The starting design is a 120-residue nanobody set against an ArnR1-like winged helix-turn-helix domain-containing protein from a Nitrososphaerota archaeon.

Starting design: DVQLVESGGGLVQAGGSLGLSCAASGTDDSGLIMGWYRQAPGKQREMVATSYYDGDTNYADSAKGRFTISRDNAKNTVYLQMNSLKPEDTAVYYCNYKDWSDDGPLESYWGQGTQVTVSS

Target: MPSDDSSVASETTAQTAPSNPPMAQQQIARRGRTEIMASLLEAAKEAKSRTHLMYASELDSRGLKKYLSFLISKNFVELQSRSTTRYRITTKGLEFLETHRKLESLQSV

Structure prediction before any mutation:
Amino acid sequence: MPSDDSSVASETTAQTAPSNPPMAQQQIARRGRTEIMASLLEAAKEAKSRTHLMYASELDSRGLKKYLSFLISKNFVELQSRSTTRYRITTKGLEFLETHRKLESLQSV
Amino acid sequence: DVQLVESGGGLVQAGGSLGLSCAASGTDDSGLIMGWYRQAPGKQREMVATSYYDGDTNYADSAKGRFTISRDNAKNTVYLQMNSLKPEDTAVYYCNYKDWSDDGPLESYWGQGTQVTVSS
Repeated sequence: MPSDDSSVASETTAQTAPSNPPMAQQQIARRGRTEIMASLLEAAKEAKSRTHLMYASELDSRGLKKYLSFLISKNFVELQSRSTTRYRITTKGLEFLETHRKLESLQSV
Repeated sequence: DVQLVESGGGLVQAGGSLGLSCAASGTDDSGLIMGWYRQAPGKQREMVATSYYDGDTNYADSAKGRFTISRDNAKNTVYLQMNSLKPEDTAVYYCNYKDWSDDGPLESYWGQGTQVTVSS
């Protein structure tokens, strides 16, 4: 029975263990947020509803509200309001997205 | 429905300071965009300051450098700190709360307003 605990080590087997990642943790968090922003900007290349963006980004409502309010405040996304409110990438947002894609490609093998 | 209650208005001498607050109820989360508007007698209602859910802000030129908007999403409350007040700041100040409904238009709610009077 005591060997049952050995599976704990295999569960998170090292590969996920950020044993000592001072700066790395912050950079990983920033990359995650930037990737979420990029996915929203990609989806919003054509005007999209809130519900569509939730689905595309896999965020819950509060998560989407946080990211979408940031994109709106920076004028990366604009609102188009008629019978429904839709969100569409701006020229500034597109420039941000293209820069992100370029950085991403330079950082991959 | 969202209900908004402003407080903090009153009479203050020119050069003085006043803090406004607006508590929102009837929702589990803070608004996408919250802000303060004002309307002086005989004038159109105008934006003073806007706070986004993410923490970013925007100010009317007349407010920059003197007013500070902030929000506490946990308390669903937005604040306006007004410093270096001038008689021309005299107005009824209204809290505004904008949030989405599913795929409908943004819903916009207004408080009943709080009077700010700046004596010269």

Numbering runs sequentially along each chain, not by an antibody scheme. The binder's CDR1 and CDR2 loops lie along a basic target helix bearing Arg62, Lys65, Lys66 and Lys74. CDR3 also meets that helix and reaches the target's Arg50 and strand residues Leu79 and Thr85. All structures and binding changes here are computed predictions, unconfirmed by measurement. The template is the best design so far, initially the starting one.

Problem: Would P105G be a predicted gain or loss for binding?

Solution: Neither one, so the template stays. Pro105 in CDR3 rests against target Ser83, whereas glycine only grazes target Thr85. Elsewhere, binder Tyr52 gains contact with target Ile72, binder Trp100 trades contact with target Leu68 for a hydrogen bond to target Tyr87, and binder Asp103 loses its hydrogen bonding to target Thr51. These shifts may cancel out.

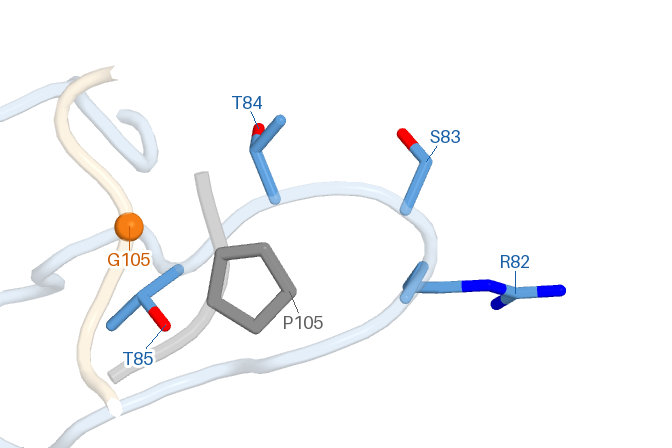
P105G beside target Ser83 and Thr85, with the old side chain gray, the new one orange and target residues blue. Each close-up shows one of several predicted models, with close polar atoms joined by dashes; the text goes by what most predictions agree on, which may be fewer bonds.

Problem: The claim is that D54N is predicted to bind better than the template. Agree or disagree?

Solution: Agree, it is predicted to bind far better and becomes the template. In CDR2, Asn54 keeps the backbone hydrogen bond to target Ser69 and the packing against target Ser69 and Phe70, while adding contact with target Lys66. A neutral amide may be easier than a charged carboxylate to shield from water beside an aromatic ring.

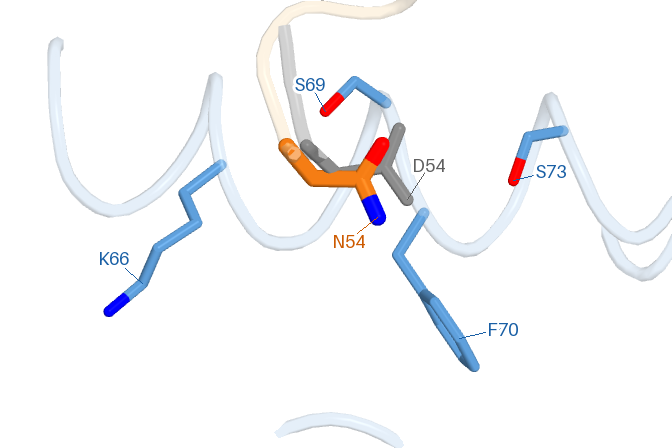
D54N with target Lys66, Ser69 and Phe70.

Problem: What is the predicted binding verdict on Y53D?

Solution: Strongly unfavorable, so it is dropped. Tyr53 in CDR2 lies against target Lys65 and Lys66, and the mutant cannot be placed reliably. Aspartate complements their charge, but probably cannot replace a broad ring lying along their hydrocarbon stems.

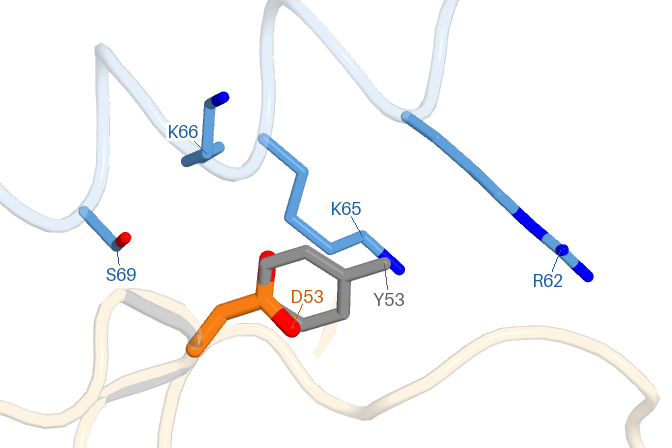
Y53D overlaid on the template's pose, near target Lys65 and Lys66.

Problem: In predicted binding, is Y52H an improvement or a regression over the template?

Solution: A large regression. Tyr52 in CDR2 leans on target Ser73, while the histidine mutant has no dependable modelled arrangement. Its smaller, more polar ring may cover this part of the helix poorly.

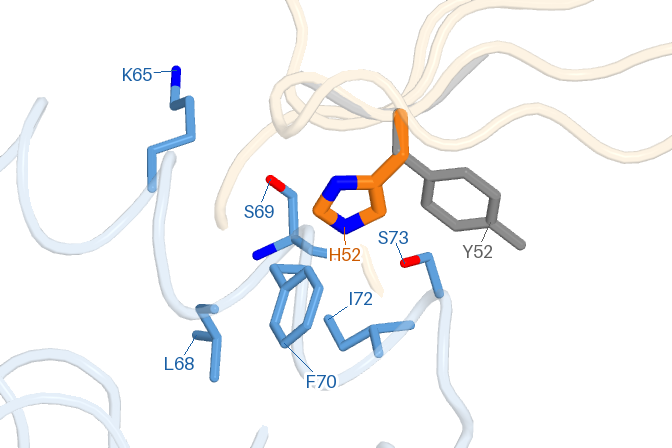
Y52H overlaid on the template's pose, near target Ser69, Ile72 and Ser73.

Problem: Is the nanobody expected to bind worse than the template after Y52R?

Solution: Yes, it is expected to bind far worse. The ring that meets target Ser73 is gone, and no trustworthy complex emerges. A flexible, positive side chain plausibly suits this already basic helix badly.

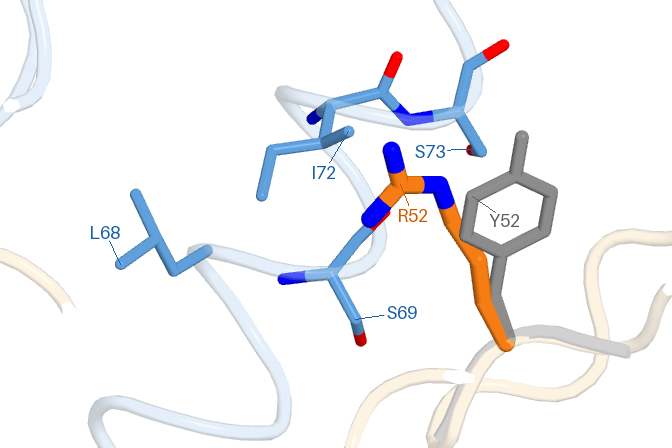
Y52R overlaid on the template's pose, near target Leu68, Ile72 and Ser73.

Problem: Suppose D29T is introduced. What happens to binding?

Solution: Predicted binding stays put, as does the template. Asp29 in CDR1 forms salt bridges with target Arg62 and Lys65, whereas threonine merely brushes that lysine. Binder Ser101 gains a backbone hydrogen bond to target Arg50. Either the bridges contribute little or this bond may offset their loss.

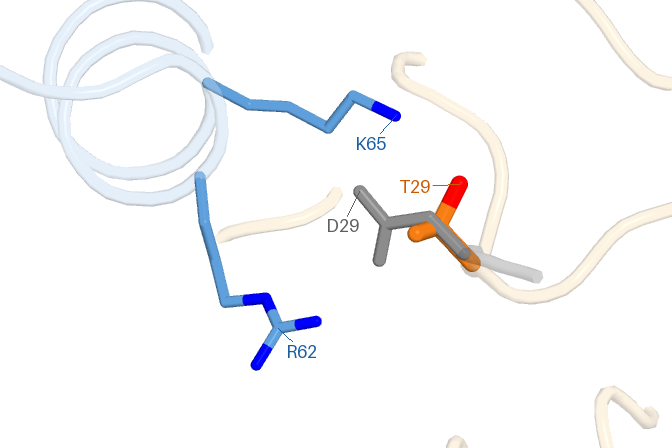
D29T with target Arg62 and Lys65.

Problem: Would D99S be a gain or a loss for binding?

Solution: A large predicted loss. Asp99 in CDR3 forms a salt bridge with target Lys65, and with serine the binder's placement becomes uncertain. Several binder residues crowd around that lysine, so it may particularly need an opposite charge nearby.

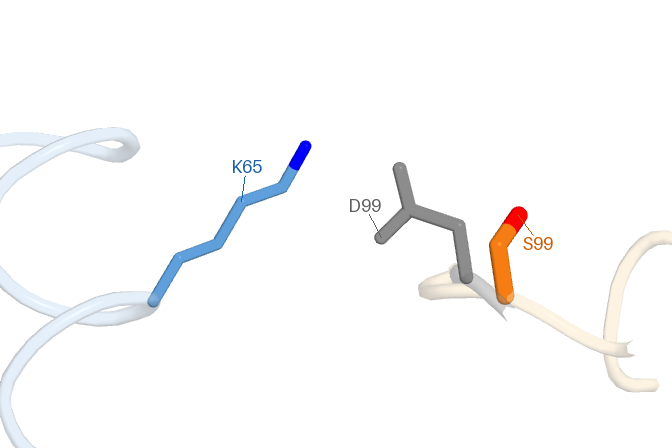
D99S with target Lys65.

Problem: The D102Y mutant is claimed to be a better binder than the template. Agree or disagree?

Solution: Disagree; it is computed to be about equal and is not kept. Asp102 in CDR3 makes a backbone hydrogen bond to target Arg50, while tyrosine finds no lasting partner. Binder Leu106 gains contact with target Thr85. The side chain at binder position 102 seems to matter little.

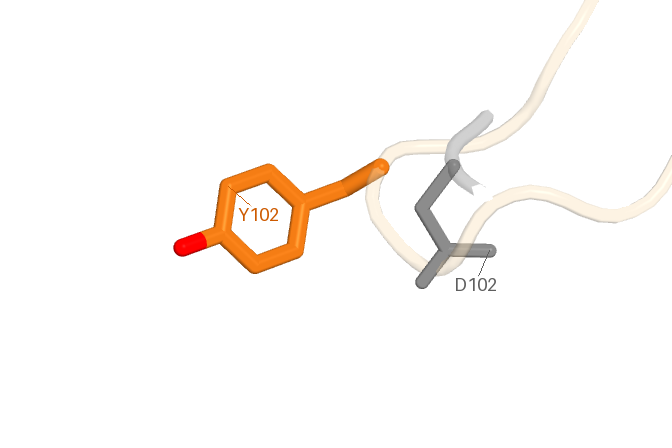
D102Y, with the template overlaid on the mutant's pose.

Problem: What is the binding verdict on Y52F?

Solution: Indifferent, with no real change predicted, so tyrosine stays. Phenylalanine preserves the contact with target Ser73 and also meets target Ile72. Taken with the histidine and arginine mutants, this suggests that the six-membered ring matters and its hydroxyl is dispensable.

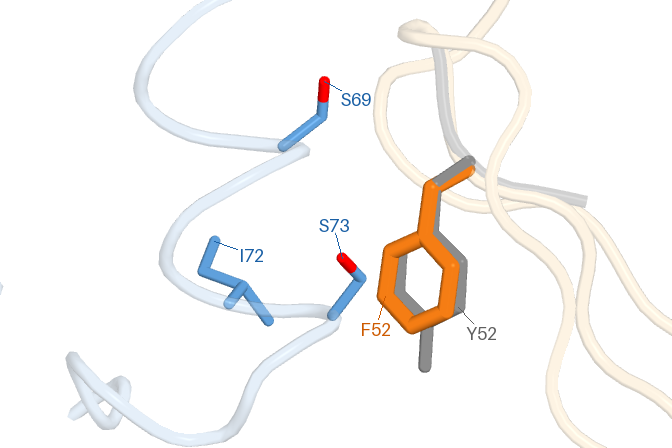
Y52F with target Ser69, Ile72 and Ser73.

Problem: For modelled binding, is G31R an improvement or a regression?

Solution: A severe regression. Gly31 in CDR1 has no persistent target contact and the mutant has no reliable placement, so contacts do not explain this. The loop may need glycine's small size or backbone freedom, or the basic target may repel arginine.

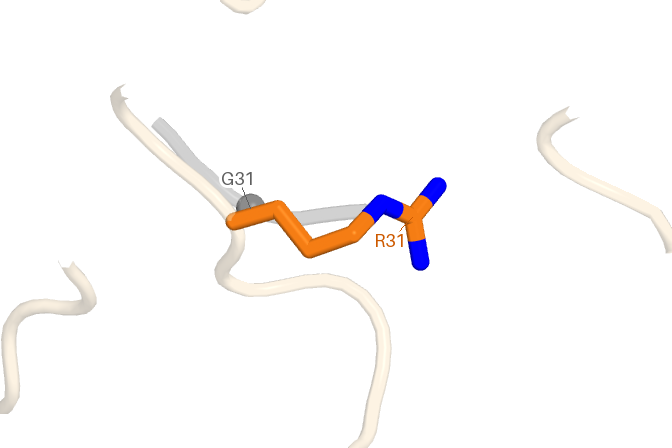
The G31R site on the binder.

Problem: Does D56P leave the nanobody a worse binder than the template?

Solution: Yes, it is predicted to bind far worse. Asp56 in CDR2 touches and hydrogen-bonds to target Ser73 and forms a salt bridge with target Lys74. The mutant yields no convincing complex. Proline can supply neither polar interaction and may also distort the loop.

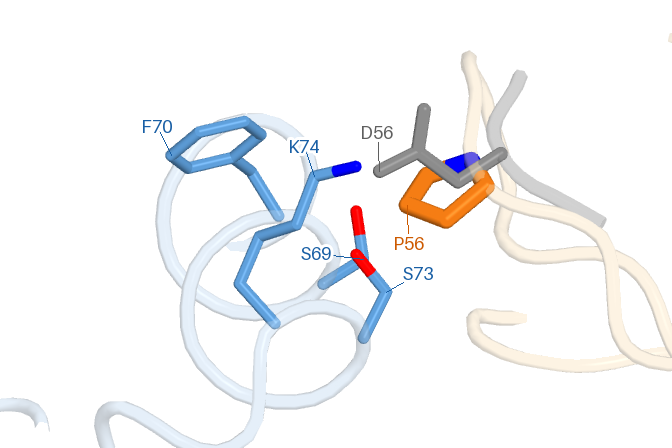
D56P overlaid on the template's pose, near target Ser73 and Lys74.

Problem: If S101A is introduced, what happens to binding?

Solution: Computed binding holds steady, and the template is unchanged. Serine and alanine both just skim target Arg50, so this CDR3 hydroxyl appears unimportant. Binder Leu106 again picks up target Thr85 without evident benefit.

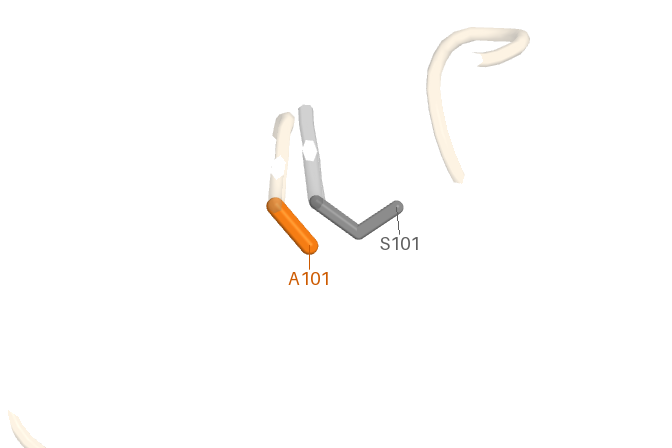
The S101A site on the binder.

Problem: Would P105N bring a gain or a loss in binding?

Solution: A predicted gain, and it joins D54N in the template. Proline's contact with target Ser83 gives way to a hydrogen bond from asparagine to the backbone of target Thr85. Binder Leu106 also settles against that threonine, and binder Asp102 loses its backbone bond to target Arg50. Both side effects also occur in the neutral D102Y mutant, so the new bond to the strand, which glycine does not make, is the likelier cause.

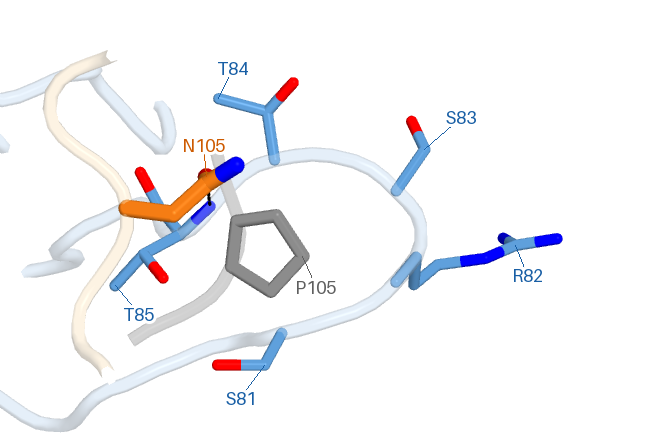
P105N with target Ser83, Thr84 and Thr85.

Problem: The claim is that Y53F binds better than the template. Agree or disagree?

Solution: Disagree; predicted binding is about equal, and tyrosine remains. Phenylalanine still lies against target Lys65 and Lys66 and also reaches target Arg62. Given the aspartate result, the ring appears to do the work here.

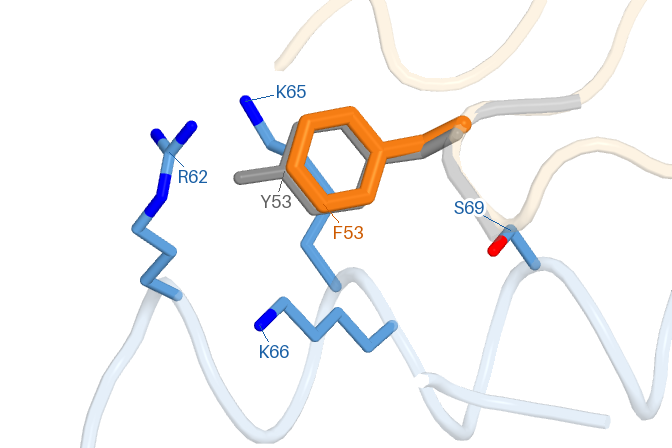
Y53F with target Arg62, Lys65 and Lys66.

Problem: What is the verdict on binding for W100Y?

Solution: Unfavorable, with weaker binding predicted. Trp100 in CDR3 nestles among target Arg50, Leu64 and Lys65 and hydrogen-bonds to target Tyr87. Tyrosine retains only the arginine and lysine contacts, suggesting that the larger indole and its NH fit this site better.

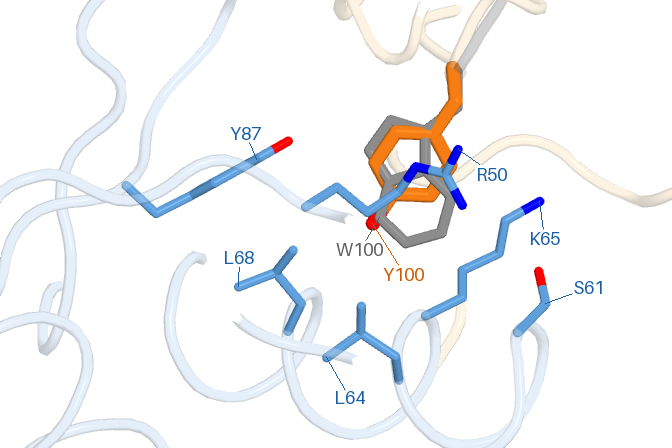
W100Y with target Arg50, Leu64, Lys65 and Tyr87.

Problem: In expected binding, is D29S an improvement or a regression?

Solution: Neither; it performs on par and is not adopted. Serine gives up the salt bridges to target Arg62 and Lys65 and scarcely reaches the latter. No compensating contact appears, which supports the idea that these bridges add little.

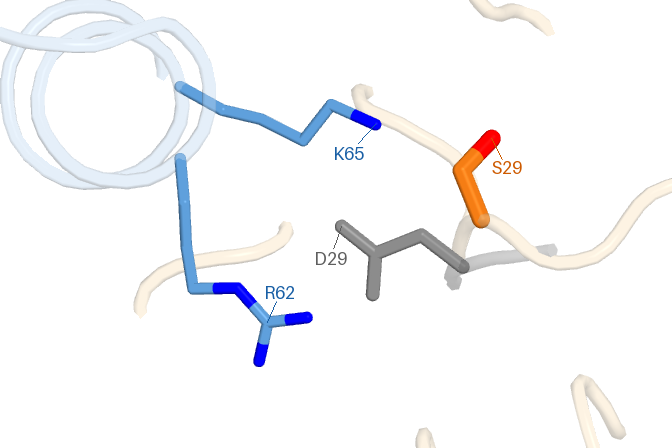
D29S with target Arg62 and Lys65.

Problem: Is the nanobody a worse binder than the template after D29I?

Solution: Yes, modelled binding is far worse. The same salt bridges are forfeited, and the complex becomes uncertain. Since serine and threonine are tolerated, the likelier trouble is a bulky, wholly nonpolar side chain in polar surroundings.

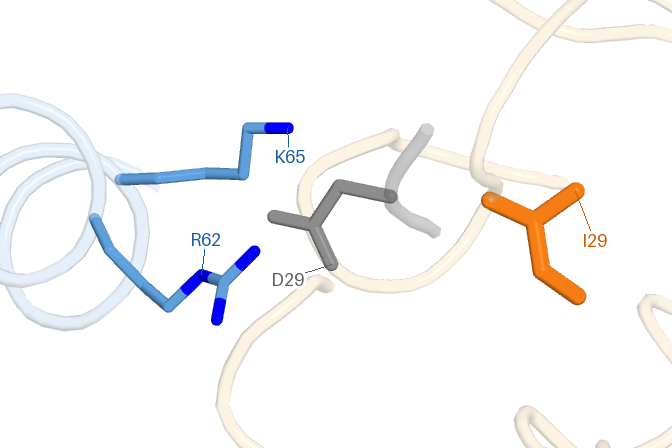
D29I overlaid on the template's pose, near target Arg62 and Lys65.

Problem: Suppose N54D is introduced. What happens to binding?

Solution: Predicted binding decreases, so asparagine stays. Aspartate keeps the contacts with target Lys66 and Phe70 and the backbone bond to target Ser69, exchanging packing against that serine for another hydrogen bond. These contacts alone do not explain the drop, but a cost for burying charge would fit both directions of the swap.

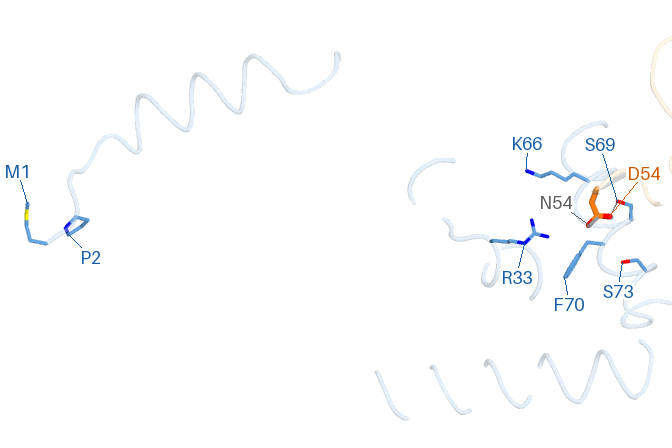
N54D with target Lys66, Ser69 and Phe70.

The best design overall is D54N/P105N, which has a confidently modelled interface and is predicted to bind far better than the starting design.

Final sequence: DVQLVESGGGLVQAGGSLGLSCAASGTDDSGLIMGWYRQAPGKQREMVATSYYNGDTNYADSAKGRFTISRDNAKNTVYLQMNSLKPEDTAVYYCNYKDWSDDGNLESYWGQGTQVTVSS

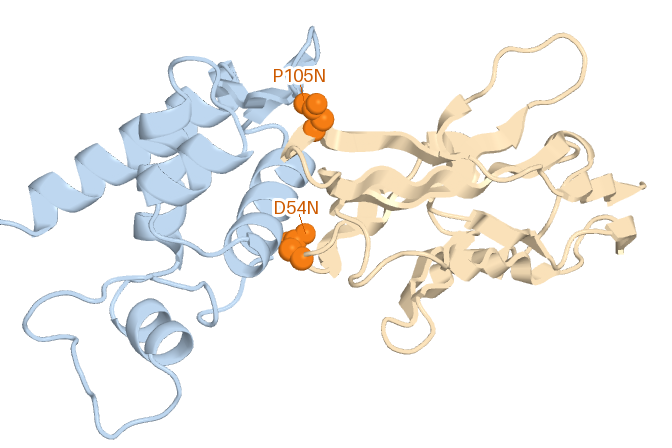
The whole final complex, with the target pale blue, the binder pale orange and the D54N/P105N side chains as orange spheres.

Along the target's basic helix, the predictions favor tyrosine or phenylalanine at binder positions 52 and 53, neutral asparagine at 54, and tryptophan at 100. They favor aspartates at binder positions 56 and 99, paired with target Lys74 and Lys65 respectively. At the target's strand, they favor asparagine at binder position 105, bonding to the backbone of target Thr85. Binder position 29 accepts small polar residues, and 101 and 102 tolerate the replacements tried.

In the binder, the predictions argue against arginine at 31 or 52, histidine at 52, isoleucine at 29, proline at 56, serine at 99 and the smaller tyrosine at 100. They also disfavor aspartate at 53 or 54: even on a basic target, negative charge appears to help only in particular places.